Designing an antibody against an actinomycete SH3 domain-containing protein

The target is a histone acetyltransferase Rv0428c-like SH3 domain-containing protein from Actinomycetes, possibly just one domain of it. The binder is an antibody Fv.

Target sequence: MRITGSDVGRRVSVRRVLEVGPEGRPVFGDVVGELLSWTDGRLAVRRRDGAVVEVDERALVAGKTVPPPPARRGRRRGAGGDG

Starting design: VH: QVQLVQSGAEVKKPGASVKVSCKASGYTFTNYIIHWVRQAPGQGLEWMGRISLFFNSIKYAPRLQDRVTMTRDTSTSTVYMELSSLRSEDTAVYYCAREEVFTGLDYWGQGTTVTVSS VL: DVVMTQSPLSLPVTLGQPASISCKSSQSLFDSNIGNLLHWFQQRPGQSPRRLIYKASNRSSGVPDRFSGSGSGTDFTLKISRVEAEDVGVYYCMQSKQQTPTFGQGTRLEIK

Predicted complex (target, then binder):
């Protein structure tokens, strides 16, 4: 199933090309998290650790909505509370 | 083999609209981006916009954004570019071209001549 | 907008001699993950453009090895080691670093 801009706010898994490696073979990477925005050819995905990854849509290979992460995976402490 | 086949030449009057088609074959249509590029007689290449077929996401050149519309029909593997409120300076050859990830425009259509004259 | 400046704009070349075309951009085209997002195209008389070189230095399939690209950042060069009659045409560089790609003005290569 392909993701669209209407999936903003949902949890997604996005595969994209990171670089073209030896012999011209692409190197892929996945990012999983909340789709925060999709504007001007860019997606913003917030991973569970809080990092926001921007993805150029020209690099996208695949994308889908995914279930919420398993409950109680472990405790996250907000070191950067208000900030 | 990858092919992009465009619709035939058009002659239009100022103020009309033109819709050019680009039919793709030989690859998975929805996994690529299609760009439109035009070339006025004796001039260089001008980028008009792109449509990402995987996500149906569109970006237009700022100079054309109020007059250009790009659409797709996945059932026929076809992309369309419509330019409205035509002027004589819109006389050009219009190309569609496929983008392979970060490697530029790897395959180009044969071009569609649009002539705008009174 | 990223401005792409080609030189020379007209390039008469003796058959069998080398040719060199410069393309300079107003901003760096280097991406730390992808490389230099600069591509070269050839347009023979009456034909659609054809990609020659992608990402500054990678030759497209079917392009003769007399064509080579080099450069990084803002300064790029297309070279033809020995010009042949079939090389007549206009050569364009294009950046795709930004969401709005832009082309150079073109360099017209002719046999003198």
């Amino acid at each position: 199933m392909r993701i669209t801009g209407s999936d903003v706010g949902r949890r997604v898994s996005v595969r994209r090309v990171l670089e073209v490696g030896p012999e011209g073979r692409p190197v892929f990477g996945d990012v999983v998290g909340e789709l925060l925005s999709w504007t001007d050819g860019r997606l913003a995905v917030r991973r569970r650790d809080g990092a926001v990854v921007e993805v150029d849509e020209r690099a996208l290979v695949a994308g889908k909505t995914v279930p919420p992460p398993p409950a109680r995976r472990g405790r996250r402490r907000g070191a950067g509370g208000d900030g | 083999q990858v092919q992009l086949v465009q619709s035939g030449a058009e002659v239009k009057k100022p103020g009309a609209s033109v819709k050019v088609s680009c039919k793709a074959s030989g690859y998975t249509f929805t996994n690529y981006i299609i760009h439109w590029v035009r070339q006025a007689p004796g001039q260089g290449l001008e980028w008009m916009g792109r449509i990402s077929l995987f996500f149906n996401s569109i970006k237009y050149a700022p100079r054309l954004q109020d007059r250009v519309t790009m659409t797709r029909d996945t059932s026929t593997s076809t992309v369309y570019m419509e330019l409205s409120s035509l002027r004589s300076e819109d006389t050009a050859v219009y190309y569609c071209a496929r983008e392979e990830v970060f490697t530029g425009l790897d395959y180009w259509g044969q071009g569609t001549t649009v002539t705008v004259s009174s | 907008d990223v401005v792409m400046t080609q030189s020379p704009l007209s390039l008469p070349v003796t058959l069998g001699q080398p040719a060199s075309i410069s393309c300079k951009s107003s901003q760096s085209l280097f991406d730390s993950n992808i490389g230099n997002l600069l591509h070269w195209f050839q347009q023979r008389p009456g034909q659609s453009p054809r990609r020659l070189i992608y990402k500054a230095s990678n030759r497209s399939s079917g392009v003769p090895d007399r064509f080579s690209g080099s450069g990084s950042g803002t300064d790029f060069t297309l070279k033809i080691s020995r010009v042949e009659a079939e090389d007549v045409g206009v050569y364009y560089c294009m950046q795709s670093k930004q969401q709005t790609p832009t082309f150079g003005q073109g360099t017209r290569l002719e046999i003198k």

The site includes a short target helix, Glu57 to Ala59, and the strands and loops around it. Numbering runs sequentially along each chain, without an antibody numbering scheme. All structures and outcomes here come from computation, not experiment. Each candidate makes one substitution in the working design, the best-ranked version so far.

Problem: Light-chain Gln98, in CDR-L3, hydrogen-bonds through its backbone to target Arg58. Predicted gain, loss or no change from Q98R?

Solution: Essentially no change, so Gln98 stays. Arginine makes the same bond, probably because a backbone contact asks little of the side chain.

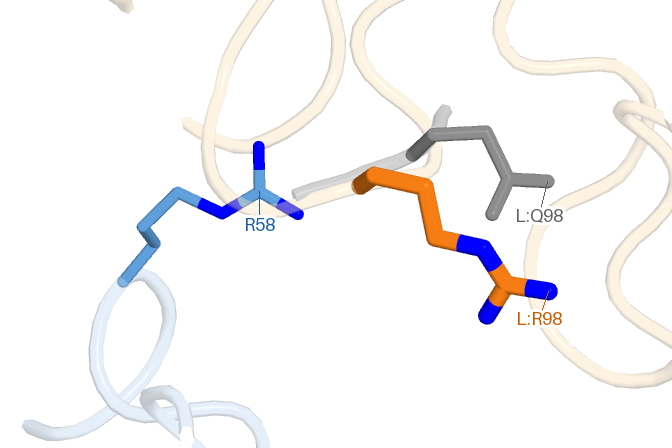
Light-chain Q98R is shown with the old side chain in gray, the new one in orange and target Arg58 in blue. Here and below, any dashes link polar atoms that lie close in one sampled model; the text goes by what most predictions agree on, which may be fewer bonds.

Problem: Light-chain Q98W puts tryptophan at that same backbone contact with target Arg58. Does the variant gain or lose predicted affinity?

Solution: It loses predicted affinity, and no reliable bound structure emerges. A bulky, rigid ring may fit poorly where flexible glutamine and arginine are tolerated.

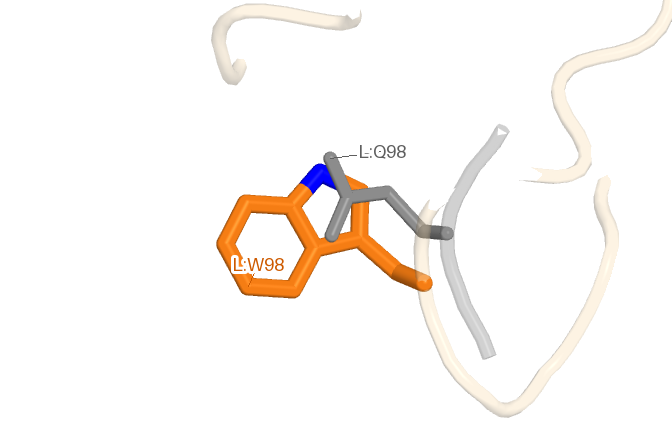
Light-chain Q98W is shown, with no target residue close enough to draw.

Problem: Light-chain Gln99, also in CDR-L3, rests against target Gly41 and hydrogen-bonds to target Asp56. Does Q99D improve predicted binding?

Solution: No, it makes predicted binding worse. The complex is uncertain, but aspartate is shorter, lacks the amide donor and would probably repel target Asp56.

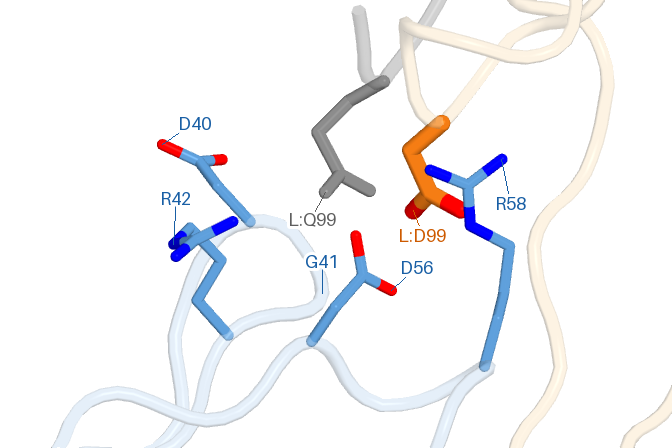
Light-chain Q99D is shown with target Asp40, Gly41, Arg42, Asp56 and Arg58.

Problem: Heavy-chain Ser52, in CDR-H2, has no consistent target contact. Imagine a version differing only by S52H. How would its predicted affinity compare?

Solution: Predicted affinity is higher, and S52H enters the working design. Histidine hydrogen-bonds to the backbone of target Leu60, apparently spanning a gap that serine cannot. Heavy-chain Phe102 also gains contact with target Arg58, while heavy-chain Val101 loses target Ala59.

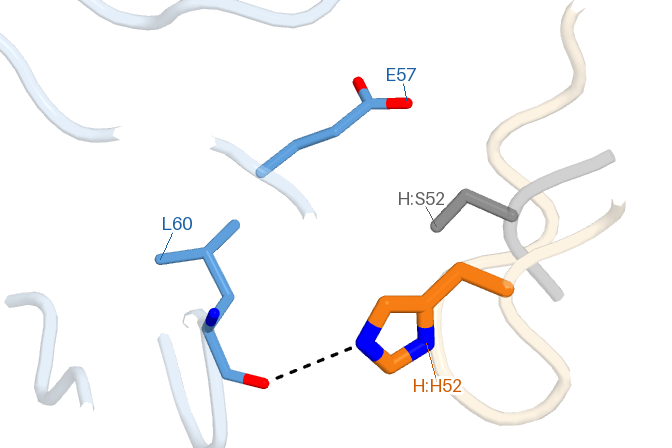
Heavy-chain S52H is shown with target Glu57 and Leu60.

Problem: Light-chain Q99L replaces the glutamine touching target Gly41 and Asp56 with leucine. Predicted gain, loss or no change?

Solution: A predicted loss, with no dependable picture of the contacts. Leucine offers similar bulk but no polar tip, which suggests that the hydrogen bond matters.

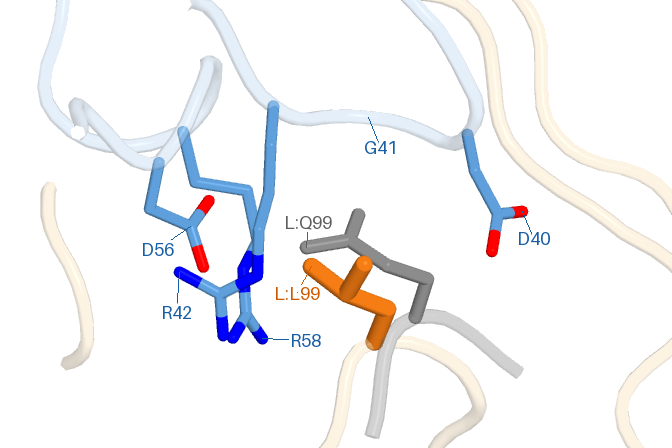
Light-chain Q99L is shown near target Gly41 and Asp56.

Problem: Light-chain Q99A trims that glutamine, beside target Gly41 and Asp56, to a methyl group. Tell me whether predicted affinity rises or falls.

Solution: Predicted affinity falls. The binding geometry is unresolved, but alanine presumably gives up both the packing and the hydrogen bond.

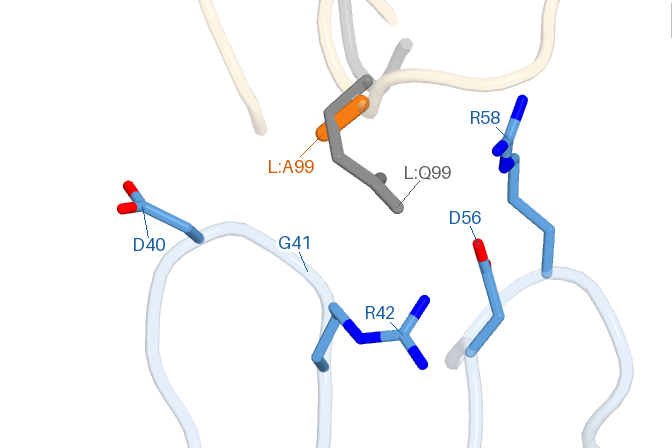
Light-chain Q99A is shown near target Gly41 and Asp56.

Problem: Heavy-chain Asn31, in CDR-H1, makes no lasting contact with the target. Does N31G improve predicted binding?

Solution: No, the prediction is roughly neutral, and Asn31 stays. Glycine does not engage the target either. Heavy-chain Thr30 now touches target Pro26 and heavy-chain Glu99 forms a salt bridge with target Arg58, yet these additions bring no clear benefit.

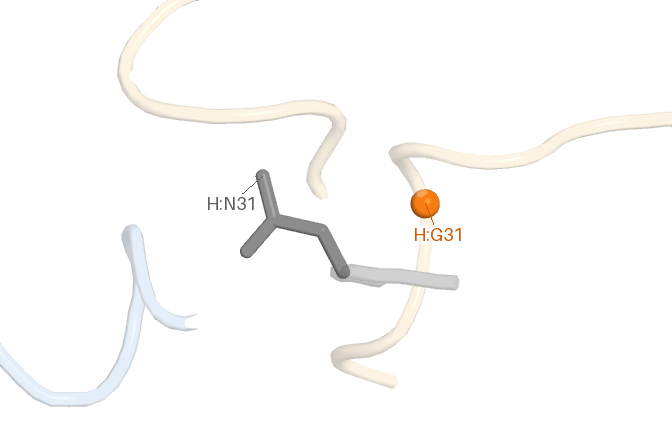
Heavy-chain N31G is shown with the old binder laid onto the new pose and no target residue near enough to draw.

Problem: Heavy-chain Arg50, in CDR-H2, forms a salt bridge with target Glu57 and lies against target Arg58 despite their like charges. Imagine changing only R50K. How would predicted affinity compare?

Solution: Predicted affinity is far lower, and the antibody cannot be placed reliably. Lysine keeps the charge, so arginine's flat guanidinium group, able to stack and hydrogen-bond at once, is probably what counts.

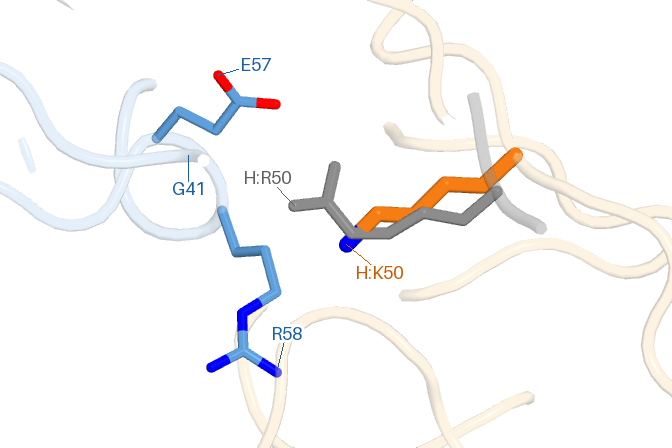
Heavy-chain R50K is shown with target Gly41, Glu57 and Arg58.

Problem: Light-chain Q99S offers a hydroxyl where glutamine meets target Gly41 and Asp56. Predicted gain, loss or no change?

Solution: A predicted loss, with the new contacts uncertain. Serine can donate a hydrogen bond, but it is likely too short to reach the same partner.

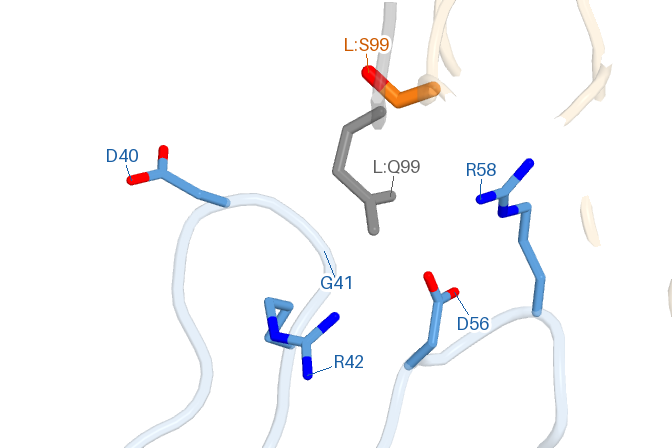
Light-chain Q99S is shown near target Gly41 and Asp56.

Problem: Heavy-chain Phe55, in CDR-H2, nestles against target Leu60, Val61 and Ala62. Tell me whether the F55S variant gains or loses predicted affinity.

Solution: It loses a great deal of predicted affinity and yields no trustworthy complex. A small polar side chain probably cannot cover this hydrophobic stretch as the ring does.

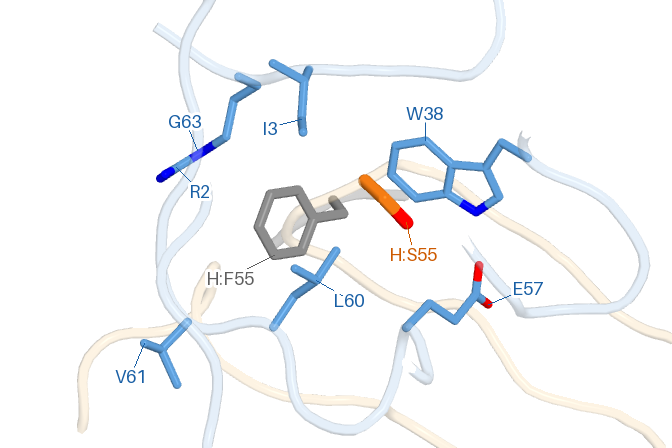
Heavy-chain F55S is shown with target residues including Trp38, Leu60 and Val61.

Problem: Light-chain Q99N keeps the amide group of the glutamine that contacts target Gly41 and Asp56. Does it improve predicted binding?

Solution: No, predicted binding worsens, and the bound arrangement is unclear. Asparagine is one methylene shorter, suggesting that the amide must also sit at the proper distance.

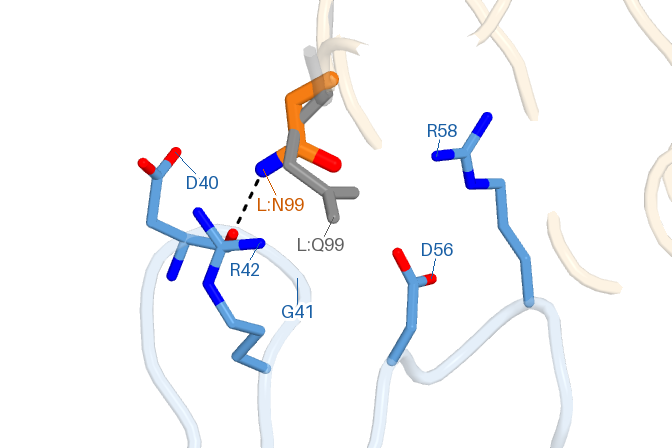
Light-chain Q99N is shown near target Gly41 and Asp56.

Problem: Imagine the working design with only light-chain Q99I, so isoleucine replaces the glutamine against target Gly41 and Asp56. How would predicted affinity compare?

Solution: Predicted affinity is far lower, so Gln99 stays. No convincing structure shows why, but isoleucine lacks the hydrogen-bonding tip, and branching near the backbone may also strain the loop.

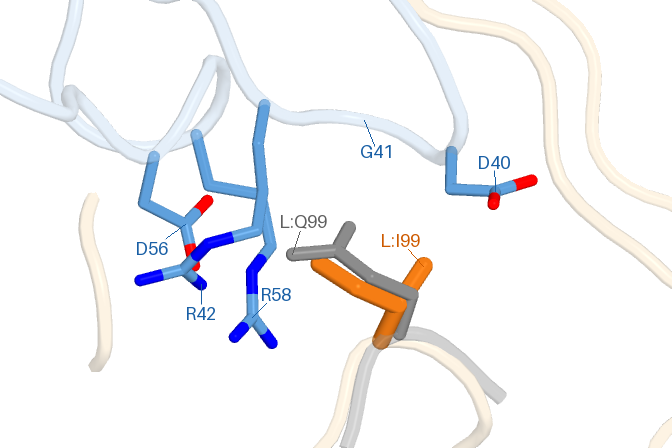
Light-chain Q99I is shown near target Gly41 and Asp56.

Problem: Heavy-chain Ser57, in CDR-H2, hydrogen-bonds to target Glu57. Predicted gain, loss or no change from S57L?

Solution: A predicted gain, and S57L joins S52H in the working design. Leucine lies against target Trp38 and Glu57, and burying that surface apparently outweighs the lost hydrogen bond. Heavy-chain His52 adds contact with target Arg58, and heavy-chain Val101 regains target Ala59.

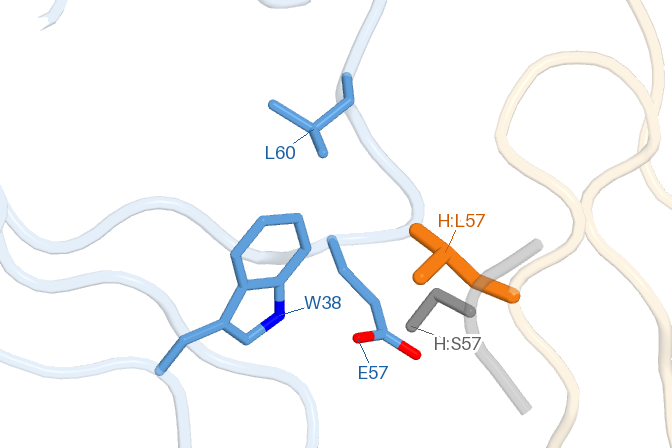
Heavy-chain S57L is shown with target Trp38, Glu57 and Leu60.

Problem: In this working design, heavy-chain Phe55 touches target Arg2, Leu60, Val61 and Ala62. Does F55S gain or lose predicted affinity here?

Solution: It loses predicted affinity, so Phe55 stays. Serine touches only target Met1, probably leaving the hydrophobic stretch uncovered. Hydrogen bonds from heavy-chain Phe54 to target Arg2 and from light-chain Lys55 to target Val20 also disappear.

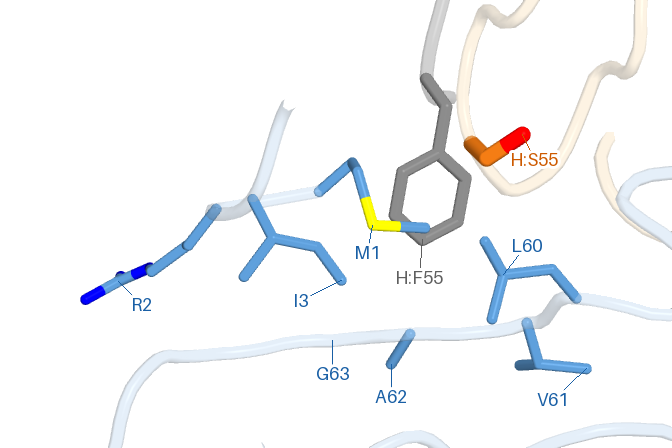
Heavy-chain F55S is shown with target residues including Met1, Arg2, Leu60, Val61 and Ala62.

Problem: Heavy-chain Phe54, in CDR-H2, hydrogen-bonds through its backbone to target Arg2. Does F54W improve predicted binding?

Solution: No, the prediction is about level, and Phe54 stays. Tryptophan preserves the backbone bond, and its larger ring seems to add nothing useful.

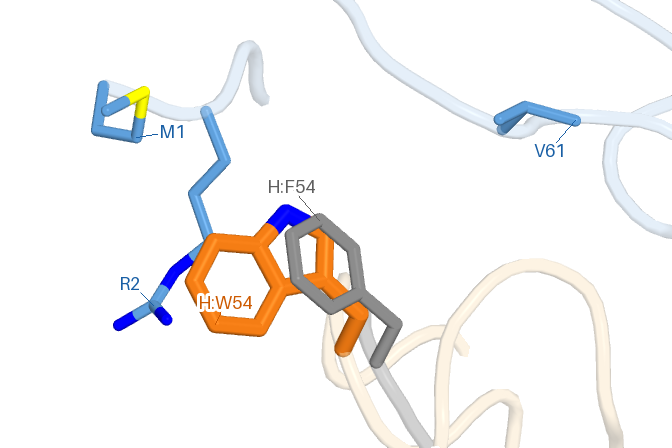
Heavy-chain F54W is shown with target Met1, Arg2 and Val61.

Problem: Heavy-chain Glu100, in CDR-H3, only grazes target Gly24. Imagine a version differing only by E100F. How would its predicted affinity compare?

Solution: Predicted affinity is higher, and E100F is kept. The ring settles against target Val17, Val20 and Pro26, a nonpolar patch that likely suits it better than a charged carboxylate.

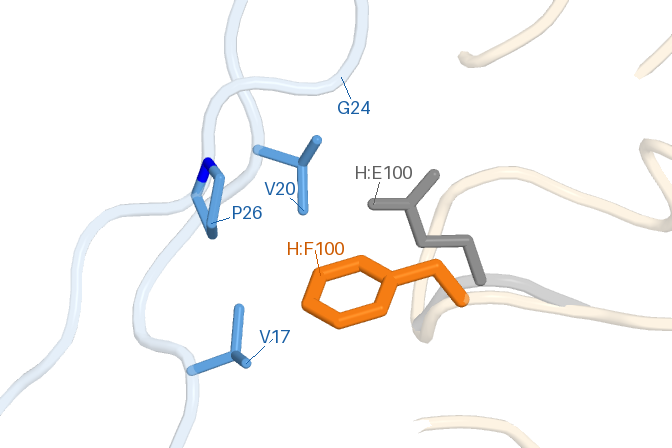
Heavy-chain E100F is shown with target Val17, Val20, Gly24 and Pro26.

The best design overall carries heavy-chain S52H/S57L/E100F. It ranks far above the starting design in predicted binding, and its interface is modelled with moderate confidence.

Final design: VH: QVQLVQSGAEVKKPGASVKVSCKASGYTFTNYIIHWVRQAPGQGLEWMGRIHLFFNLIKYAPRLQDRVTMTRDTSTSTVYMELSSLRSEDTAVYYCAREFVFTGLDYWGQGTTVTVSS VL: DVVMTQSPLSLPVTLGQPASISCKSSQSLFDSNIGNLLHWFQQRPGQSPRRLIYKASNRSSGVPDRFSGSGSGTDFTLKISRVEAEDVGVYYCMQSKQQTPTFGQGTRLEIK

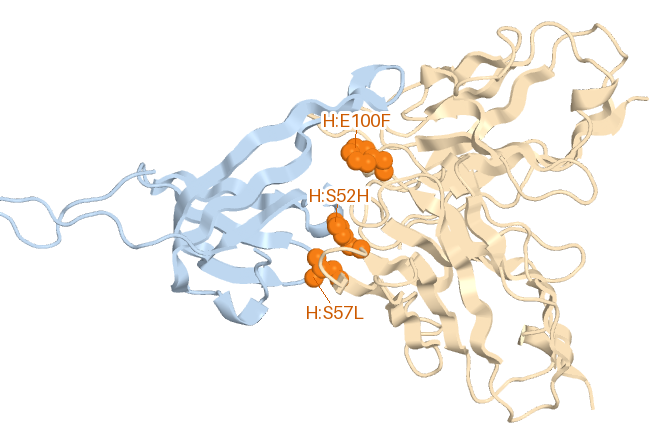
The final complex is shown with the target in pale blue, the binder in pale orange and side chains that differ from the start as orange spheres.

The predictions favor a binder that surrounds the target's short helix with well-matched polar groups. That means arginine at heavy-chain 50 for target Glu57 and Arg58, histidine at heavy-chain 52 for the backbone of target Leu60, and glutamine at light-chain 99 for target Gly41 and Asp56.

Around that center they favor sizeable hydrophobic side chains: heavy-chain Phe55 on target Leu60 to Ala62, heavy-chain Leu57 on target Trp38, and heavy-chain Phe100 on target Val17, Val20 and Pro26. Heavy-chain Val101 and Phe102 extend this packing, though no candidate tests them.

Where the binder bonds through its backbone, at heavy-chain 54 and light-chain 98, the larger side chains tried bring no predicted gain. The substitutions to avoid are tryptophan at light-chain 98, lysine at heavy-chain 50, serine at heavy-chain 55, and shorter, acidic or aliphatic replacements at light-chain 99.